# Side-chain preferences of a nanobody modelled against a DUF5666 protein

The starting design is a nanobody (VHH) that sits against strands and loops of a DUF5666 domain-containing protein from Methylobacteriaceae. All structures and binding outcomes described here are computed, and none is measured.

Target sequence: MKPSILALALVLALPVAANAQGHSHKGPNGGELVDVAGGHAEFVDTPTEIALHLSDEDGKPVSAKGATGKATILSGGKTETVDLAPTGTKLAGALTKPLASGDKVVVSARTADGRKIQVRHVER

Starting design: QVQLVESGGALVQPGGSLRLSCAASGFTFSSYTMRWYRQAPGKEREWVAGISRSSSIILYEDSVKGRFTISRDDARNTVYLQMNSLKPEDTAVYYCAKLGKIGKPTGKQYWGQGTQVTVSS

A model of the two together, with the target as the first chain:
Amino acid sequence: MKPSILALALVLALPVAANAQGHSHKGPNGGELVDVAGGHAEFVDTPTEIALHLSDEDGKPVSAKGATGKATILSGGKTETVDLAPTGTKLAGALTKPLASGDKVVVSARTADGRKIQVRHVER
Amino acid sequence: QVQLVESGGALVQPGGSLRLSCAASGFTFSSYTMRWYRQAPGKEREWVAGISRSSSIILYEDSVKGRFTISRDDARNTVYLQMNSLKPEDTAVYYCAKLGKIGKPTGKQYWGQGTQVTVSS
């Protein structure tokens, strides 16, 4: 489908949320919190790592034990894949290079109970 | 405790080659992602190249791609930067960096003291 249609076909009064497929609210970790199946996910990056924080439908952090994940980063026309490992209530992985402005990240994850999660982020 | 010691910086002519080394100690070298940065006079430190543990991911900043090669020798606890086809704009202090453990407080990197590379006609 042509990009202009997706971006504009959502000219609804409000929930501009359709406009924010990778945008929802600021999460408690300062990142982008989005609704996912069975709860929420929050994408956070630093100069050295990316992370996906997991929470339930009430926003309470949940264990990432047994979860798996992978981030795909498109930077300057090149693709990097980062394996994400569970640590506490997040999936995290080291960045071989820092994210640059305009880099696109897609995180695909699966919780231990079988929920599939996909989050999109564009680095500012 | 963590120590990173860069060496191999020198004055070279444009088109020349140089190999930088970064000797690491105080941590399990093979378990960590390593990076090279550089800082030219009057500029901010910029990322140049990175190599993941086990060398499964190797990335370069666009201006050095095809000219620079990062590698690691886990048996010698050393990361290298082979620099070919050097240009005056490559003049900088080059720094080796070790990333912190994933999932720990974010943003922490450990730095060496740097080694000066000067490319001049």

Residues are numbered sequentially along each chain, without an antibody numbering scheme. In CDR1, binder R35 forms hydrogen bonds to the backbone of target P47, L95 and T96 and, together with framework W47, rests against target K97 and P98. In CDR2, I57 meets target T96, while L59 lies across target E80, T96 and K97. Framework D62 forms a salt bridge with target K78, which is also near the like-charged binder K65.

CDR3 gathers around target T48, contacting it through the side chains of L99 and Q109 and a backbone hydrogen bond from G107. In the same loop, I102 covers target A92, G93 and A94, and G103 makes a backbone hydrogen bond to target E49. Each mutant is compared with the parent sequence, meaning the best design up to that point.

## 1. L59K

Predicted affinity falls with L59K in CDR2. The parent leucine lies against target E80, T96 and K97, whereas the mutant cannot be placed on the target with confidence. Lysine could in principle pair with E80, but it also brings a positive charge near K97 and gives up a branched nonpolar surface. Leucine is retained.

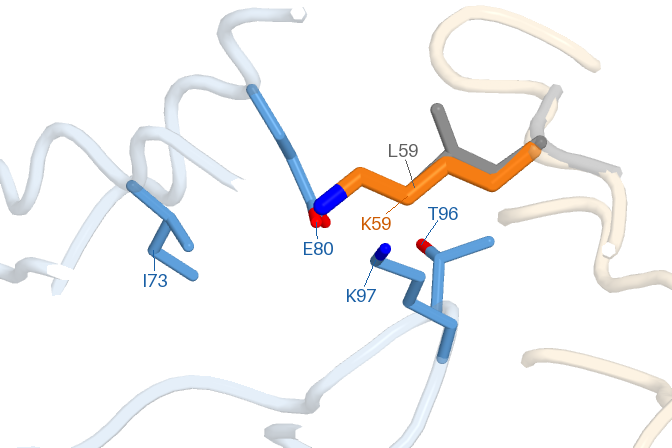
L59K laid onto the parent pose near target I73, E80, T96 and K97, with the old side chain gray, the new one orange and target residues blue. These views use one predicted model apiece and draw its polar contacts as dashes; the text counts only contacts that most of the models share.

## 2. K104D

K104D in CDR3 is computed to be highly favorable. Both lysine and aspartate only graze target E49, so direct contacts do not explain the gain, and simple charge pairing with that glutamate would favor lysine. An effect on the conformation or charge balance of this lysine-rich binder loop is possible. The mutant becomes the parent sequence.

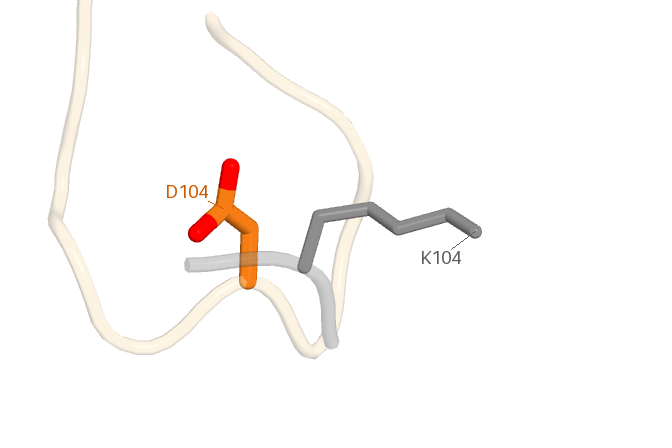
K104D, with no target residue near enough to be drawn.

## 3. D104S

With D104S, predicted affinity falls sharply. The marginal contact with target E49 gives way to no consistent contact, a difference too small to account for the loss. The result suggests that aspartate contributes something beyond the removal of lysine, since a small neutral residue cannot stand in for it. D104 stays.

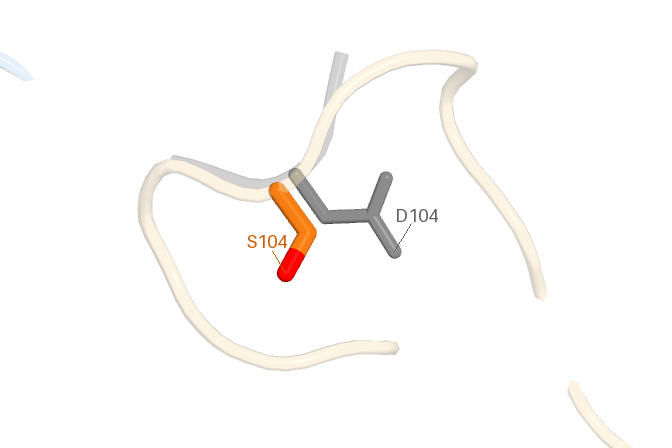
D104S, shown without target residues because none lies close enough.

## 4. G107Q

The CDR3 mutant G107Q is inferior by the score. In the current parent sequence, the glycine only brushes target T46, P47 and T48, and glutamine makes no lasting contact in its place. Glycine may allow a backbone shape that is harder to reach with a side chain present, and it is kept.

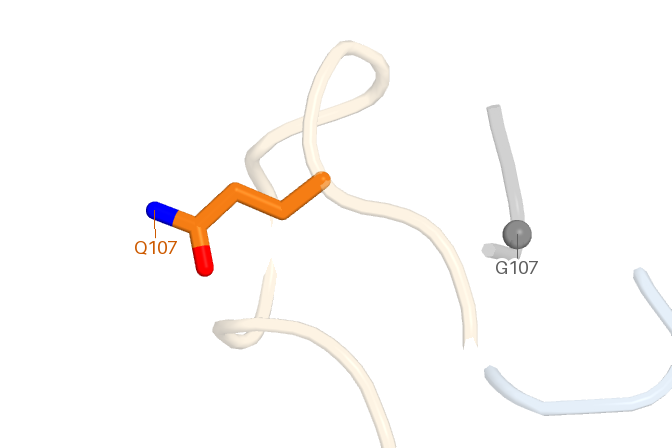
G107Q with the parent binder laid onto the mutant pose and no target residue in drawing range.

## 5. T33Q

T33Q in CDR1 is computed to be strongly unfavorable. The threonine lightly touches target A94, L95 and T96, and the mutant has no reliably predicted binding position. A longer side chain might crowd the segment whose backbone is held by binder R35, although this is only an inference. The parent sequence is unchanged.

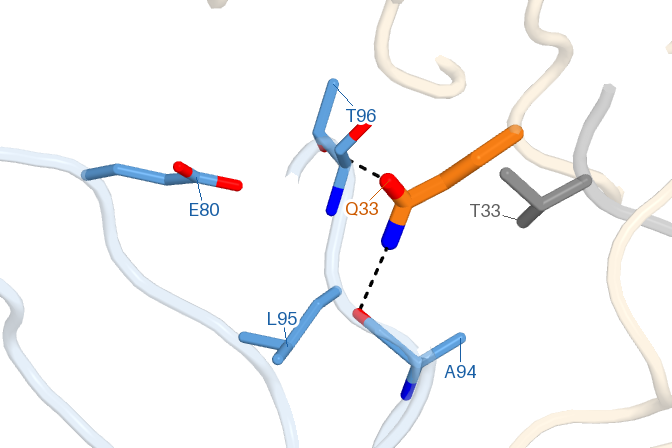
T33Q beside target E80, A94, L95 and T96.

## 6. L99S

Predicted affinity falls steeply on introducing L99S in CDR3. Leucine rests against target T48, and with serine the arrangement of the complex becomes uncertain. Serine is short and polar, so it probably cannot supply the nonpolar surface that leucine offers the threonine. L99 remains.

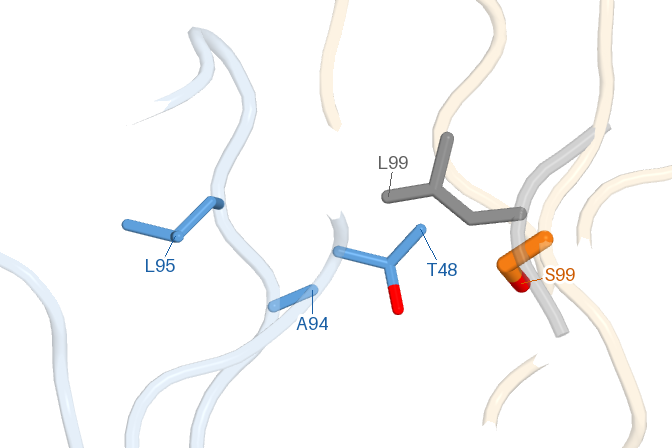
L99S laid onto the parent pose, with target T48, A94 and L95.

## 7. L59I

L59I is far inferior by the score. Leucine contacts target T96 and K97 in this parent, while its isomer yields no dependable model of the complex. The two residues are alike in size and hydrophobicity, which points to shape: isoleucine branches closer to the backbone and may fit this surface poorly. The substitution is dropped.

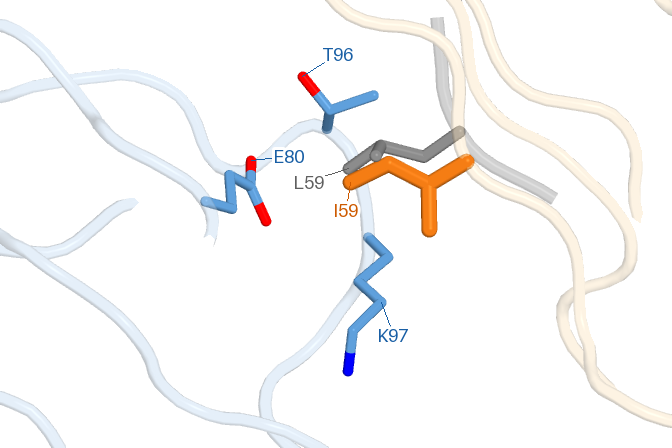
L59I next to target E80, T96 and K97.

## 8. Q109L

Predicted affinity rises with Q109L in CDR3. Both side chains lie against target T48, so the partner is the same while the chemistry changes. Replacing a polar amide with hydrocarbon plausibly gives a better match to the threonine methyl group. Although binder R35 loses its contact with target P98, the substitution is carried forward alongside K104D.

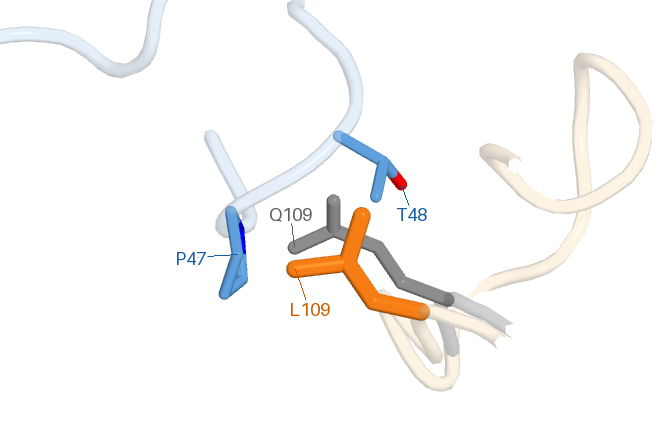
Q109L with target P47 and T48.

## 9. I57S

The CDR2 substitution I57S is computed to be favorable. Isoleucine simply leans on target T96, whereas serine forms a hydrogen bond to it, and binder R35 regains its contact with target P98. A small hydroxyl-bearing residue appears to suit this side of T96 better than nonpolar bulk does. The parent sequence now carries I57S/K104D/Q109L.

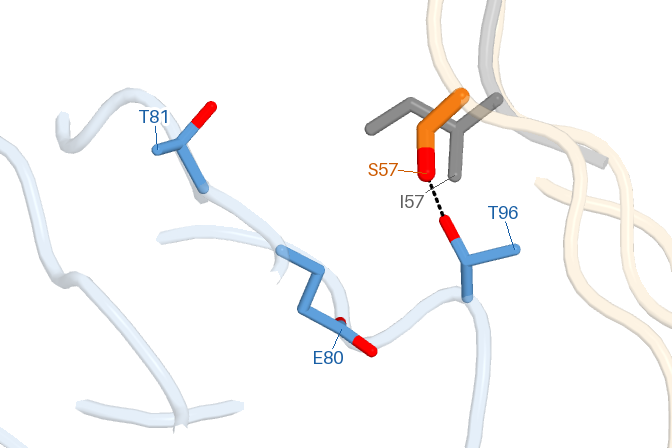
I57S near target E80, T81 and T96.

## 10. S52M

S52M in CDR2 is inferior to the parent sequence by the score. Serine has only a glancing contact with target T96. Methionine extends to target A94 as well but engages neither firmly, and the contact between binder R35 and target P98 is lost. The extra bulk may shift the interface while offering little in return, and S52 is kept.

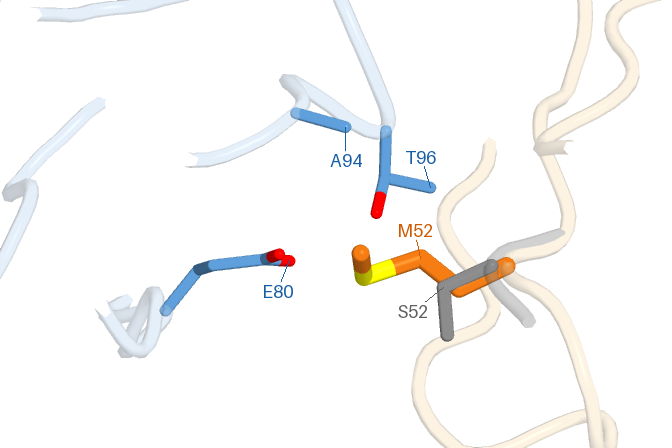
S52M alongside target E80, A94 and T96.

## 11. L99T

Predicted affinity falls for L99T. Threonine still lies against target T48, as leucine does, but binder R35 no longer rests on target P98. The contact at position 99 alone is evidently not enough: like serine, threonine is shorter and more polar than leucine and probably covers T48 less well. The parent sequence stands.

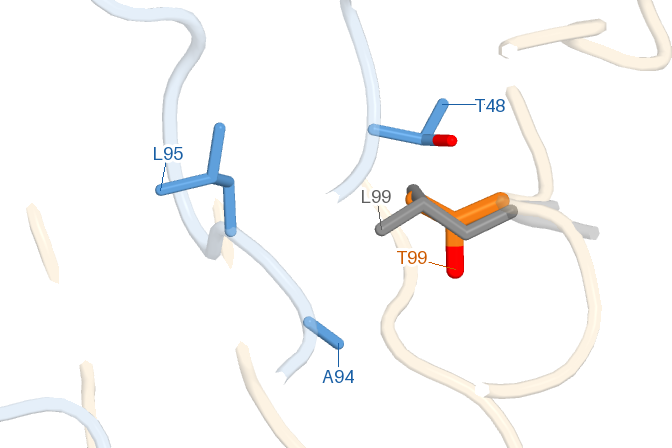
L99T with target T48, A94 and L95.

## 12. L59K

On the parent sequence carrying I57S/K104D/Q109L, L59K is again computed to be unfavorable. Here the mutant can be placed, and lysine meets the same target residues as leucine: E80, T96 and K97. No salt bridge to E80 appears, so the cost may come from bringing an uncompensated charge close to K97. Leucine stays.

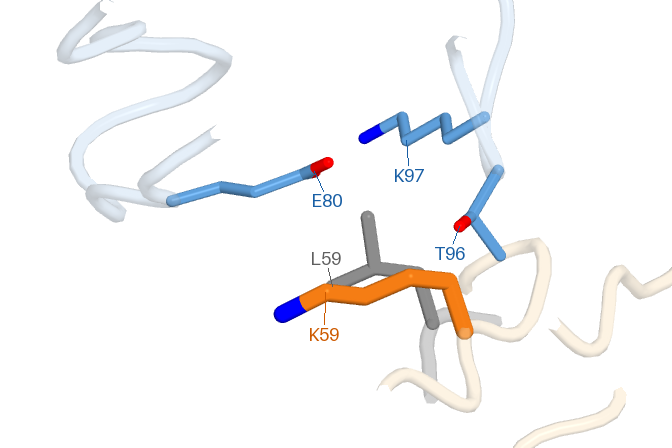
L59K among target E80, T96 and K97.

## 13. L109S

Predicted affinity falls by a wide margin with L109S. The parent leucine sits against target T48, and the serine mutant has no well-defined placement. The parallel with L99S suggests that T48 is best met by sizeable nonpolar side chains at both binder positions. L109 is retained.

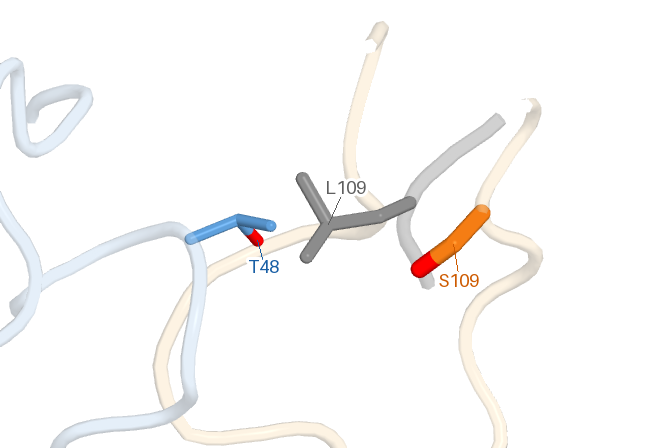
L109S laid onto the parent pose beside target T48.

## 14. S52L

S52L is computed to be unfavorable. Where serine only skims target T96, leucine makes fuller contact with both A94 and T96, so the added contact does not account for the result. Taken with S52M, it suggests that this position prefers a small or polar residue to a larger hydrophobic one. Serine remains in the parent sequence.

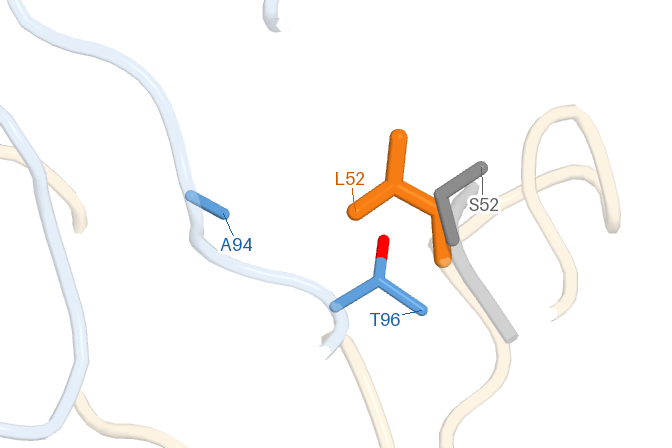
S52L next to target A94 and T96.

## 15. L59H

By the score, L59H is markedly inferior. Histidine forms hydrogen bonds to target E80 and T96 and stays against E80, but gives up the close packing of leucine with T96 and K97. Elsewhere, binder T33 settles against target T96, while S57 loses its hydrogen bond to that residue, R35 its contact with target P98, and I102 its contact with target A92. The new bonds seem to come at the expense of the wider interface, and the mutant is set aside.

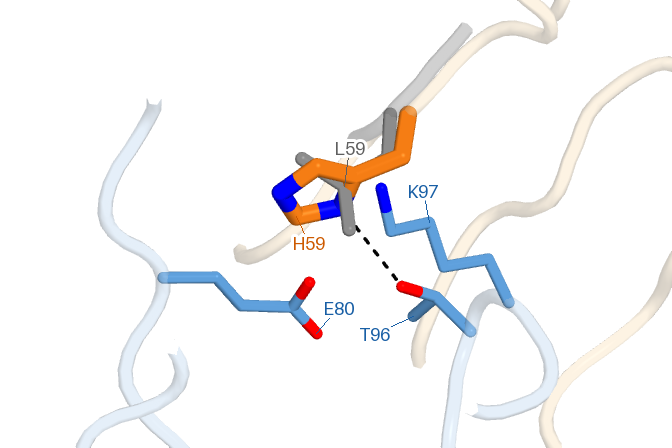
L59H with target E80, T96 and K97.

## 16. L99Y

L99Y is computed to be very unfavorable. Leucine contacts target T48, but no trustworthy complex emerges with tyrosine, whose rigid ring may be too large for the space. Since the smaller serine and threonine also fare worse, the position appears to favor an aliphatic side chain of intermediate size. L99 is kept.

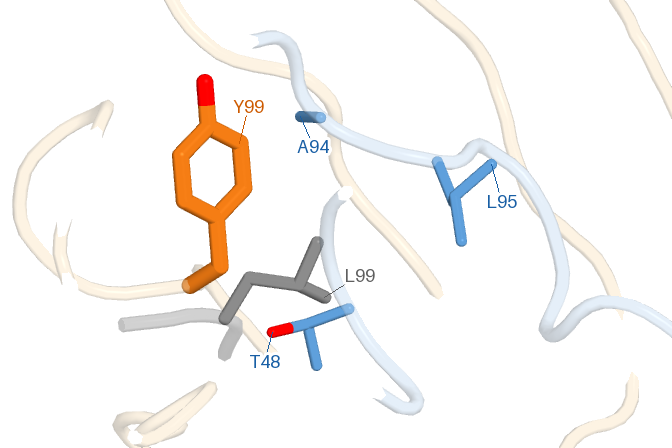
L99Y laid onto the parent pose near target T48, A94 and L95.

## 17. G107Y

Predicted affinity falls greatly with G107Y. Glycine lightly touches target T46, P47 and T48, and tyrosine preserves only the faint contact with T48. Binder I102 gains a contact with target G93, but binder G103 loses a backbone hydrogen bond to target K90. These changes suggest that the bulky residue reshapes CDR3, in keeping with the result for glutamine. Glycine stays.

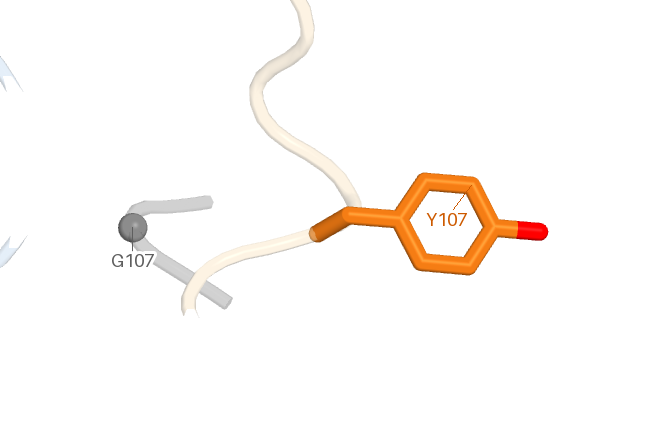
G107Y with the parent binder laid onto the mutant pose and no target residue close enough to draw.

## 18. R35W

The CDR1 mutant R35W is far inferior by the score. Arginine forms hydrogen bonds to the backbone of target P47, L95 and T96 and rests on P98, while the tryptophan mutant cannot be positioned reliably. With a single side-chain donor on a rigid ring, tryptophan is unlikely to bridge two target loops as the guanidinium group does. R35 is retained.

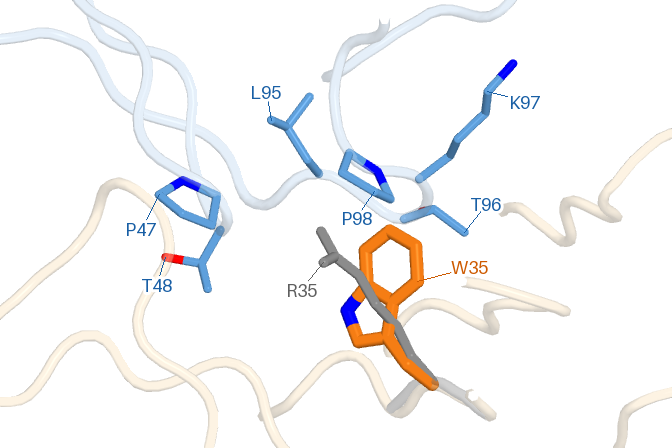
R35W laid onto the parent pose, with target P47, T48, L95, T96, K97 and P98.

## The final design and what the target favors

The best design of the series carries I57S/K104D/Q109L. It is far superior to the starting design by the score, and its interface is predicted with confidence.

Final sequence: QVQLVESGGALVQPGGSLRLSCAASGFTFSSYTMRWYRQAPGKEREWVAGISRSSSSILYEDSVKGRFTISRDDARNTVYLQMNSLKPEDTAVYYCAKLGKIGDPTGKLYWGQGTQVTVSS

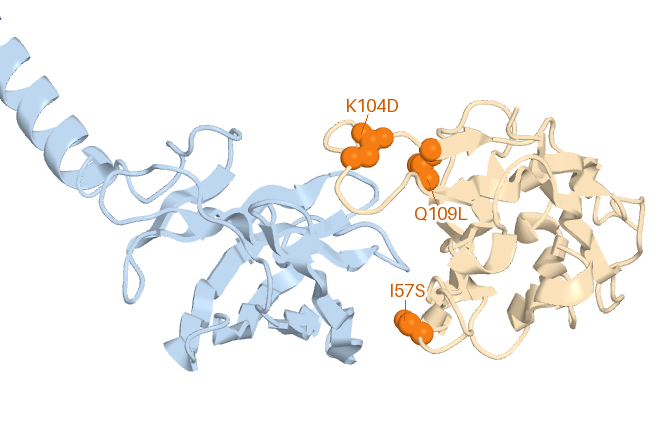
The whole final complex, with the target pale blue, the binder pale orange and the side chains of I57S/K104D/Q109L as orange spheres.

The predictions favor a binder that holds two target loops, one bearing P47 and T48 and the other running from L95 to P98. Arginine at binder position 35 links their backbones, supported by W47, which forms a hydrogen bond to the backbone of target T96 and lies against K97 and P98. Target T48 is best served by leucines at binder positions 99 and 109. Around target T96, the preferred pairing is a hydrogen-bonding serine at 57 and a leucine at 59. Aspartate is strongly favored at 104, for reasons the contacts do not reveal. Binder D62, I102 and G103 extend the interface onto the target strands, though they, like W47, are not varied here.

The predictions disfavor added bulk at binder positions 33, 52 and 107, small polar residues at 99 and 109, and tryptophan at 35 or tyrosine at 99. At position 59, lysine, histidine and even isoleucine all lower predicted affinity, so a side chain there is expected to need both the nonpolar character and the shape of leucine.